# Reading the interface between a minibinder and BetI

The binder covers a largely helical surface of BetI, an HTH-type transcriptional regulator from Alphaproteobacteria. Arginines dominate this surface, interspersed with hydrophobic side chains, and the 87-residue minibinder meets them mainly through helices 1 and 4.

Target sequence: MPKVGMAPIRRRQLIDAAISAIHEYGLADATVARIARKAGVSAGIVHHYFDGKNDLLFAAMRSLLEDLRRQAVARLARAHTPRERAYAIIDASFSCDQFSEEVMTAWLALYGSARHSDRLTRILRIYARRLHSNLTSALLPLLGRREAERVAEGTAAMIDGLWLQYALKGGVDPAHPRQMARDYVDAQLAVKARVEA

Starting binder: MTEIEKLIQEKFEEALENFEEEVEAAEKSEEAREVLDRFKAKGTPPESEEEIYSIVGDSDDEDISELKNSMLMFYPSVYRSYKALSS

Predicted structure:
Amino acid sequence: MPKVGMAPIRRRQLIDAAISAIHEYGLADATVARIARKAGVSAGIVHHYFDGKNDLLFAAMRSLLEDLRRQAVARLARAHTPRERAYAIIDASFSCDQFSEEVMTAWLALYGSARHSDRLTRILRIYARRLHSNLTSALLPLLGRREAERVAEGTAAMIDGLWLQYALKGGVDPAHPRQMARDYVDAQLAVKARVEA
Amino acid sequence: MTEIEKLIQEKFEEALENFEEEVEAAEKSEEAREVLDRFKAKGTPPESEEEIYSIVGDSDDEDISELKNSMLMFYPSVYRSYKALSS
Repeated sequence: MPKVGMAPIRRRQLIDAAISAIHEYGLADATVARIARKAGVSAGIVHHYFDGKNDLLFAAMRSLLEDLRRQAVARLARAHTPRERAYAIIDASFSCDQFSEEVMTAWLALYGSARHSDRLTRILRIYARRLHSNLTSALLPLLGRREAERVAEGTAAMIDGLWLQYALKGGVDPAHPRQMARDYVDAQLAVKARVEA
Repeated sequence: MTEIEKLIQEKFEEALENFEEEVEAAEKSEEAREVLDRFKAKGTPPESEEEIYSIVGDSDDEDISELKNSMLMFYPSVYRSYKALSS
């Protein structure tokens, strides 16, 4: 039975149960009844917090995006140079939290769902813009606007592509793709320095 | 205003527009909208974590926490890195 002030905890428990149900059953078969059972609550409790399955899936997407943002904030707090800022953003994208089997399965399912949901597509577009903007701003002091935008675009594409490849493999060692993305940035910075020398 | 400060200002304005879209898309709370409006009224990027905390205030609201983290993701570290280059 929830107590006063327990609503955020219960809401998070339901979101976690949804992510787990998507992992176990797939998106189509992760029904409200199955999510409620995984959370140890009635379907009525789910409806108390969410307006059906689509609202819960949207909340799951927001939760996954917010976890990514928290990882970036933690790393950026320790970044003191433009290069360190770029690394912090890359490293957050390949954090262990983002490479669990449940999280990767949920992301793949939610990306597929986004093709049929304006809410999900809009949130994903906002996230993509933020990633590009943060990478561009990190690289601006080193590369100038045009090159920072180009390298940020390439880095963002590499992050997405490597993440997808590793998600499809089912492997959970983020160290290698993380280093590959860092190496790309380093290579682009070295090219810039050589051209200006 | 230096060229670097102009670029940071431009990125701040872009971040506010992007976050306003997030507020609309996620239907964030009225309290979160009020916090967003405080950043818009300030008009210039916050320069420190402490300034962000002061503008955001104390809250357990998840939508306000998301706003706070959006600002923390960008501003104190971008200022540190640009100031390091200007010294």

All structures and binding outcomes here are computed predictions, not measurements. Each variant is made from, and compared with, the template, meaning the best design so far.

## N18I

Problem: Would you keep the N18I variant or drop it?

Solution: Keep it; predicted binding improves. On binder helix 1, N18 only grazes target I126, R129 and R130. Isoleucine rests against both arginines, and binder E17 gains a salt bridge to target R129. Arginine has a hydrocarbon stem beneath its charged tip, which probably suits a nonpolar neighbor. N18I joins the template.

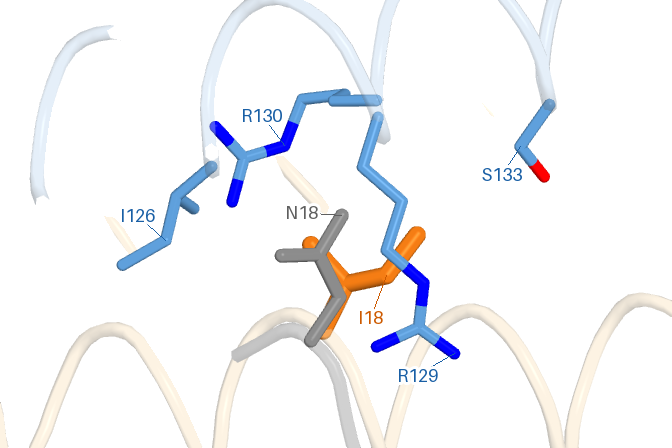
N18I, with the old side chain in gray, the new in orange, and target I126, R129, R130 and S133 in blue. Each close-up shows one of several predicted models, with close polar atoms joined by dashes; some don't hold up in repeat predictions, and the text doesn't count them.

## L7I

Problem: Is L7I harmful or helpful?

Solution: Neither, the prediction suggests. L7 on binder helix 1 lies against target L140, while isoleucine merely brushes L140 and R145. New packing elsewhere, including binder M73 against target N134, may offset the looser fit. The template keeps leucine.

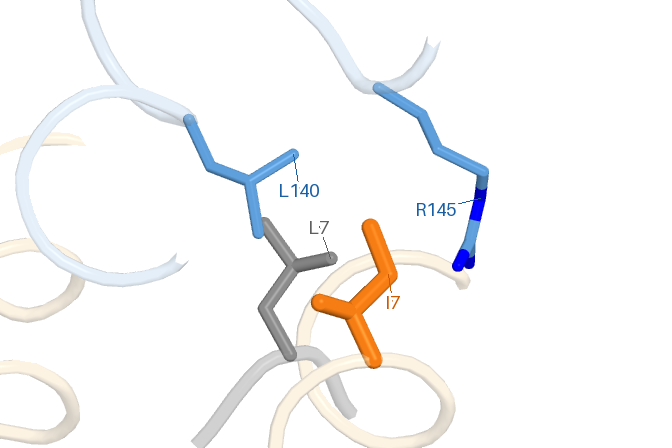
L7I beside target L140 and R145.

## L72M

Problem: Any binding penalty from L72M?

Solution: None predicted, and no bonus either. At this site on binder helix 4, leucine and methionine both cover target V73, so either hydrophobic shape seems adequate. L72 stays.

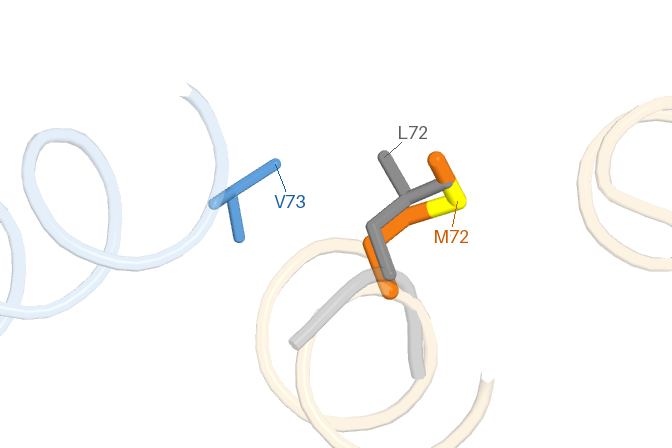
L72M beside target V73.

## D63G

Problem: In what direction, if any, would D63G move binding to the target?

Solution: No direction; modelled binding stays put. D63 on binder helix 4 forms a salt bridge with target R62, and glycine has no lasting contact. The bridge may be dispensable because binder E66 also pairs with that arginine. The template is unchanged.

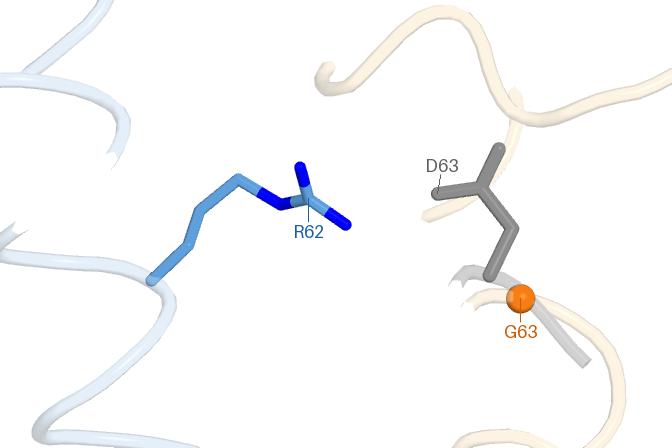
D63G near target R62.

## N69K

Problem: Would you keep the N69K variant or drop it?

Solution: Drop it; predicted binding suffers badly. N69 on binder helix 4 hydrogen-bonds to target E66 and leans on target R69. Lysine gives up both contacts and brings positive charge near target R70, a likely source of repulsion. The binder also loses salt bridges from E62 and E66, along with the packing of its L72 against target V73.

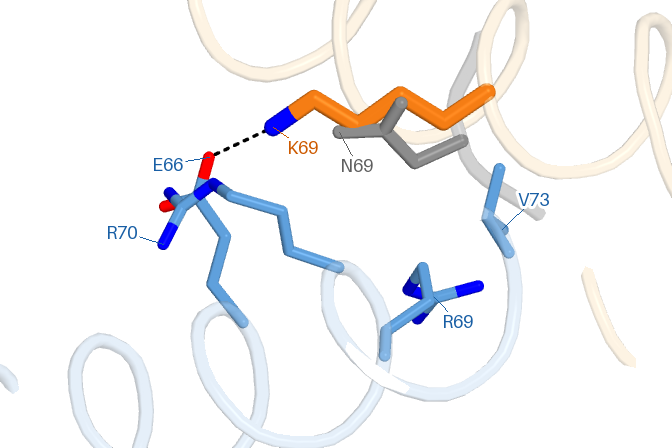
N69K among target E66, R69, R70 and V73.

## N69F

Problem: Is N69F harmful or helpful?

Solution: Very harmful, by prediction. Phenylalanine finds no stable contact to replace those of asparagine. The binder shifts, and its L72 and M73 lose their hold on target V73 and A72. Since a neutral replacement also fares poorly, asparagine's compact size and hydrogen bond probably matter. N69 stays.

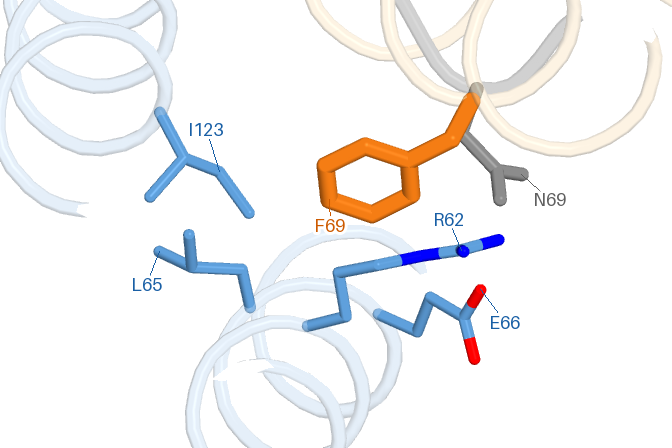
N69F with target R62, L65, E66 and I123, the old binder superposed on the new pose.

## E14W

Problem: Any binding penalty from E14W?

Solution: Yes, a large predicted penalty. E14 on binder helix 1 hydrogen-bonds to target S133. The tryptophan variant cannot be placed reliably, so its contacts are unknown, though a bulky ring may not fit this polar site. E14 stays.

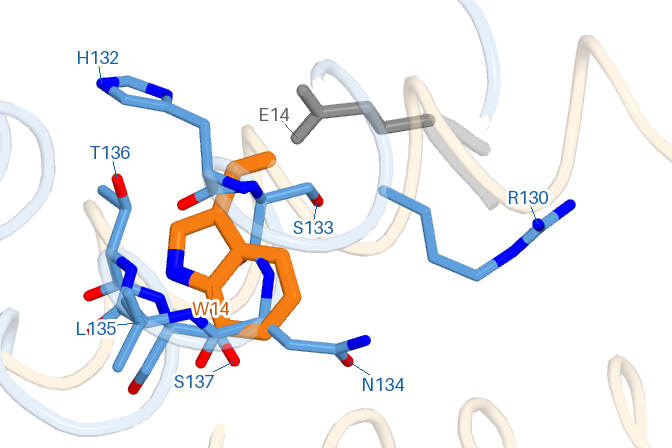
The E14W variant overlaid on the earlier pose, with target R130, S133, N134, S137 and their neighbors.

## S65T

Problem: Which way, if any, would S65T move binding?

Solution: Neither way; computed binding holds about level. Serine and threonine on binder helix 4 both just skim target E66, so the added methyl group seems to have little to engage. S65 stays.

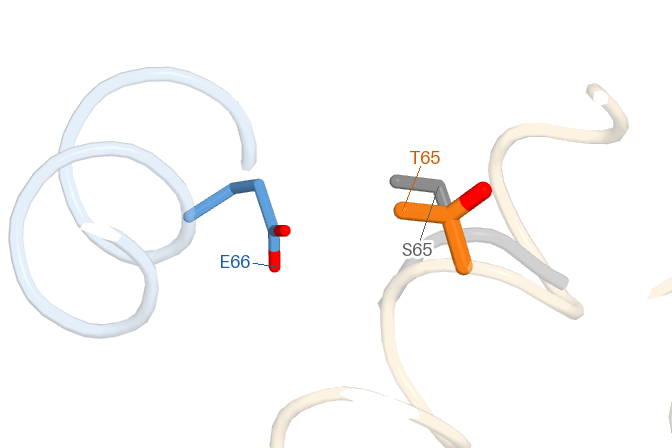
S65T near target E66.

## S77K

Problem: Would you keep the S77K variant or drop it?

Solution: Drop it; binding is expected to suffer. In the template, S77 on binder helix 4 lightly contacts target L76 and R85, whereas lysine settles on no partner. Binder M73 gains packing against target N134, but binder E62 loses its bridge to target R11. A long, positive side chain may be unwelcome near target R85, although the contacts do not establish this.

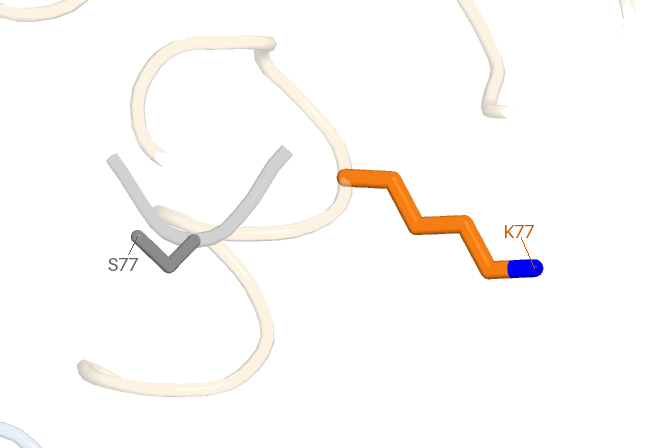
S77K, with the old binder superposed on the new pose and no target residue near enough to draw.

## A25Y

Problem: Is A25Y harmful or helpful?

Solution: Strongly harmful, as modelled. A25 on binder helix 1 nestles against target R122 and I123. Tyrosine reaches target F58, R119, R122 and I126 and hydrogen-bonds to the R119 backbone. Yet it leaves target I123, and binder E24 and E62 lose their bridges to target R122 and R11. The ring plausibly disturbs a close fit, despite touching more residues. A25 stays.

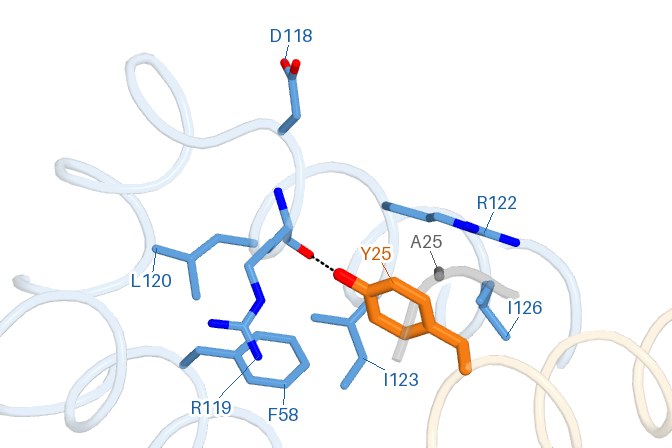
A25Y amid target residues including F58, R119, R122, I123 and I126.

## K28Q

Problem: Any binding penalty from K28Q?

Solution: None is computed, nor any bonus. K28, in a binder loop, sits near the like charge of target R62, which neutral glutamine only brushes. Binder E66 gains a bridge to target R69. Perhaps the flexible lysine feels little repulsion to begin with. The template keeps K28.

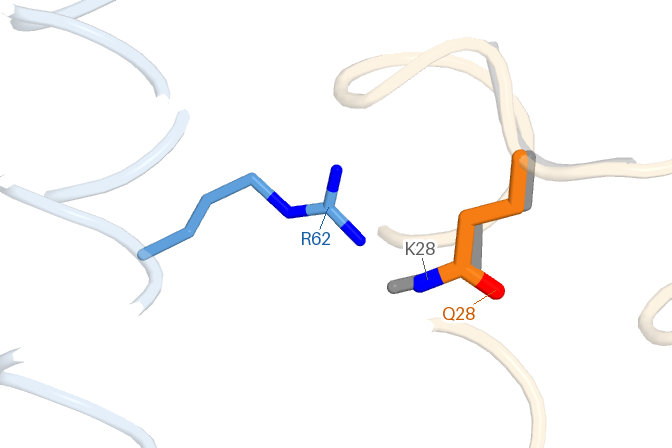
K28Q near target R62.

## L7F

Problem: In what direction, if any, would L7F move binding?

Solution: Downward, in the prediction. Phenylalanine retains leucine's packing against target L140 and adds target R145, while binder E21 gains a bridge to target R122. These contacts do not explain the decline. L7 stays.

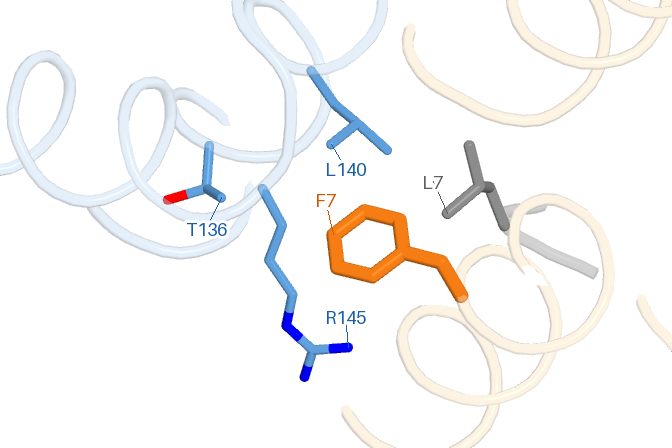
L7F with target T136, L140 and R145.

## A26D

Problem: Would you keep the A26D variant or drop it?

Solution: Drop it; modelled binding weakens. On binder helix 1, both residues press against target F58 and R62, but aspartate forms no salt bridge with the arginine. Binder F74 and S77 gain contacts, while binder E24 loses its bridge to target R122. The cost may come from placing an unpaired charge against an aromatic ring.

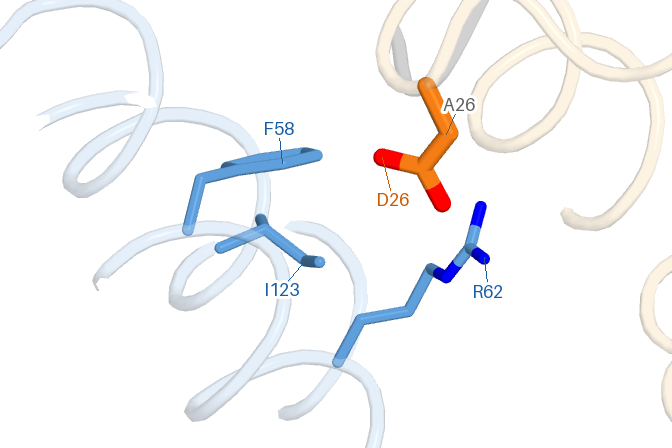
A26D with target F58, R62 and I123.

## P76L

Problem: Is P76L harmful or helpful?

Solution: Helpful, according to the prediction. P76 on binder helix 4 has no persistent target partner. Leucine fits against target L76 and A77 and makes a backbone hydrogen bond to target R85, while binder M73 picks up target N134. Added hydrophobic contact and relief of proline's strain on the helix could both contribute. P76L joins N18I in the template.

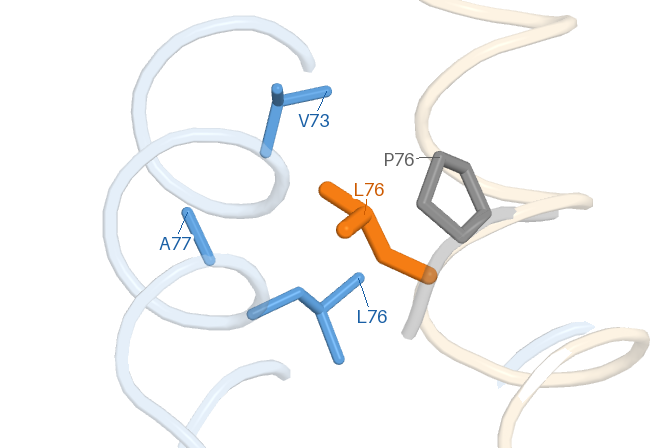
P76L with target V73, L76 and A77.

## E27V

Problem: Any binding penalty from E27V?

Solution: Yes, a heavy one is predicted. Neither residue at this binder loop position steadily contacts the target. Farther away, binder K11 loses target S137 and binder M73 loses target L76 and N134, while binder V78 and R80 gain contacts. Nothing local explains the penalty, though altered loop shape or lost negative charge might. E27 stays.

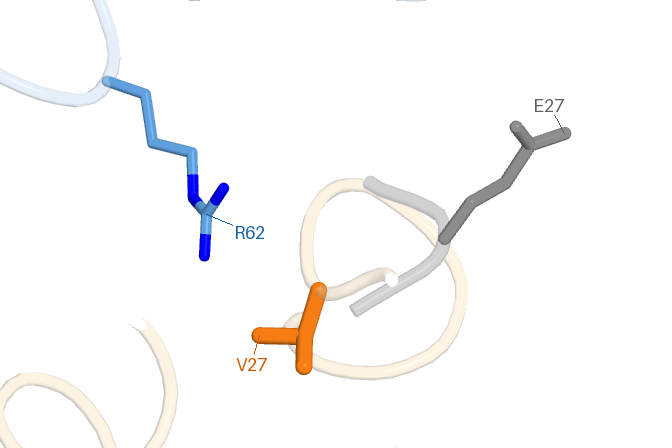
E27V with target R62, the old binder superposed on the new pose.

## F19A

Problem: Which way, if any, would F19A move binding?

Solution: Predicted binding stays about where it is. F19 on binder helix 1 only grazes target R69, and alanine loses that contact. Binder K11, E22 and Y82 shed some packing, while binder E66 gains a backbone hydrogen bond to target R69. The ring appears to add little at the interface. The mutation is not carried forward.

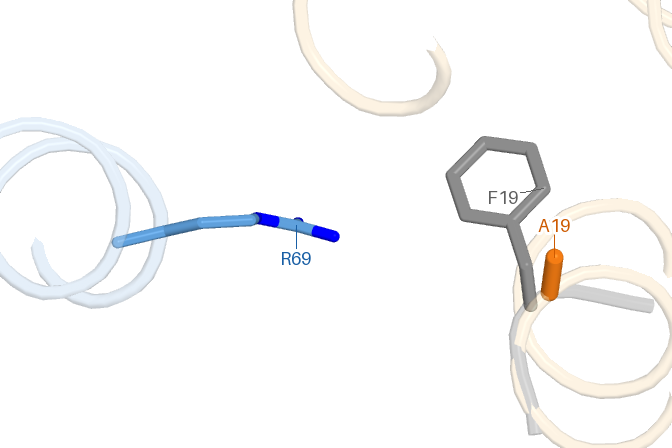
F19A near target R69.

## N18I/P76L

The best design is N18I/P76L, whose predicted binding is far better than that of the starting binder and whose interface is modelled with confidence.

Final sequence: MTEIEKLIQEKFEEALEIFEEEVEAAEKSEEAREVLDRFKAKGTPPESEEEIYSIVGDSDDEDISELKNSMLMFYLSVYRSYKALSS

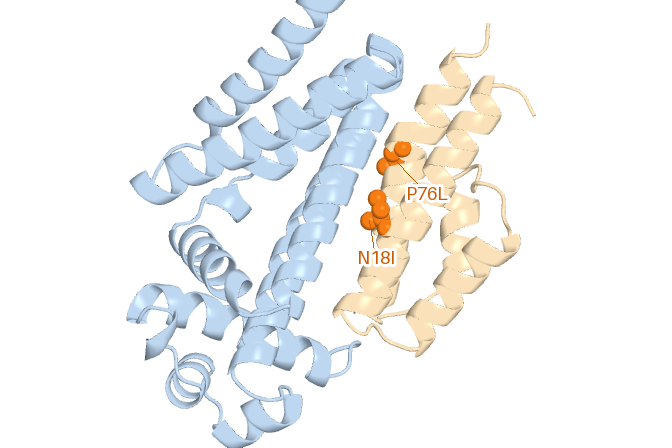
The whole complex, with BetI in pale blue, the binder in pale orange and the N18I/P76L side chains as orange spheres.

What does BetI want from a binder? The predictions favor hydrophobic side chains at two binder positions: I18 against target R129 and R130, and L76 against target L76 and A77. Binder L72, M73 and Y82 extend the packing, with methionine serving about equally at 72. Acidic binder residues, including E10, E17, E21, E22, E24 and E66, pair with target arginines, though these are not tested individually and the bridge from D63 appears optional.

The predictions also favor keeping the binder's hydrogen-bonding E14 and N69, its small A25, A26 and S77, an aliphatic residue at 7 and glutamate at 27. They argue against aromatic bulk at 7, 14, 25 and 69, lysine at 69 or 77, aspartate at 26 and valine at 27.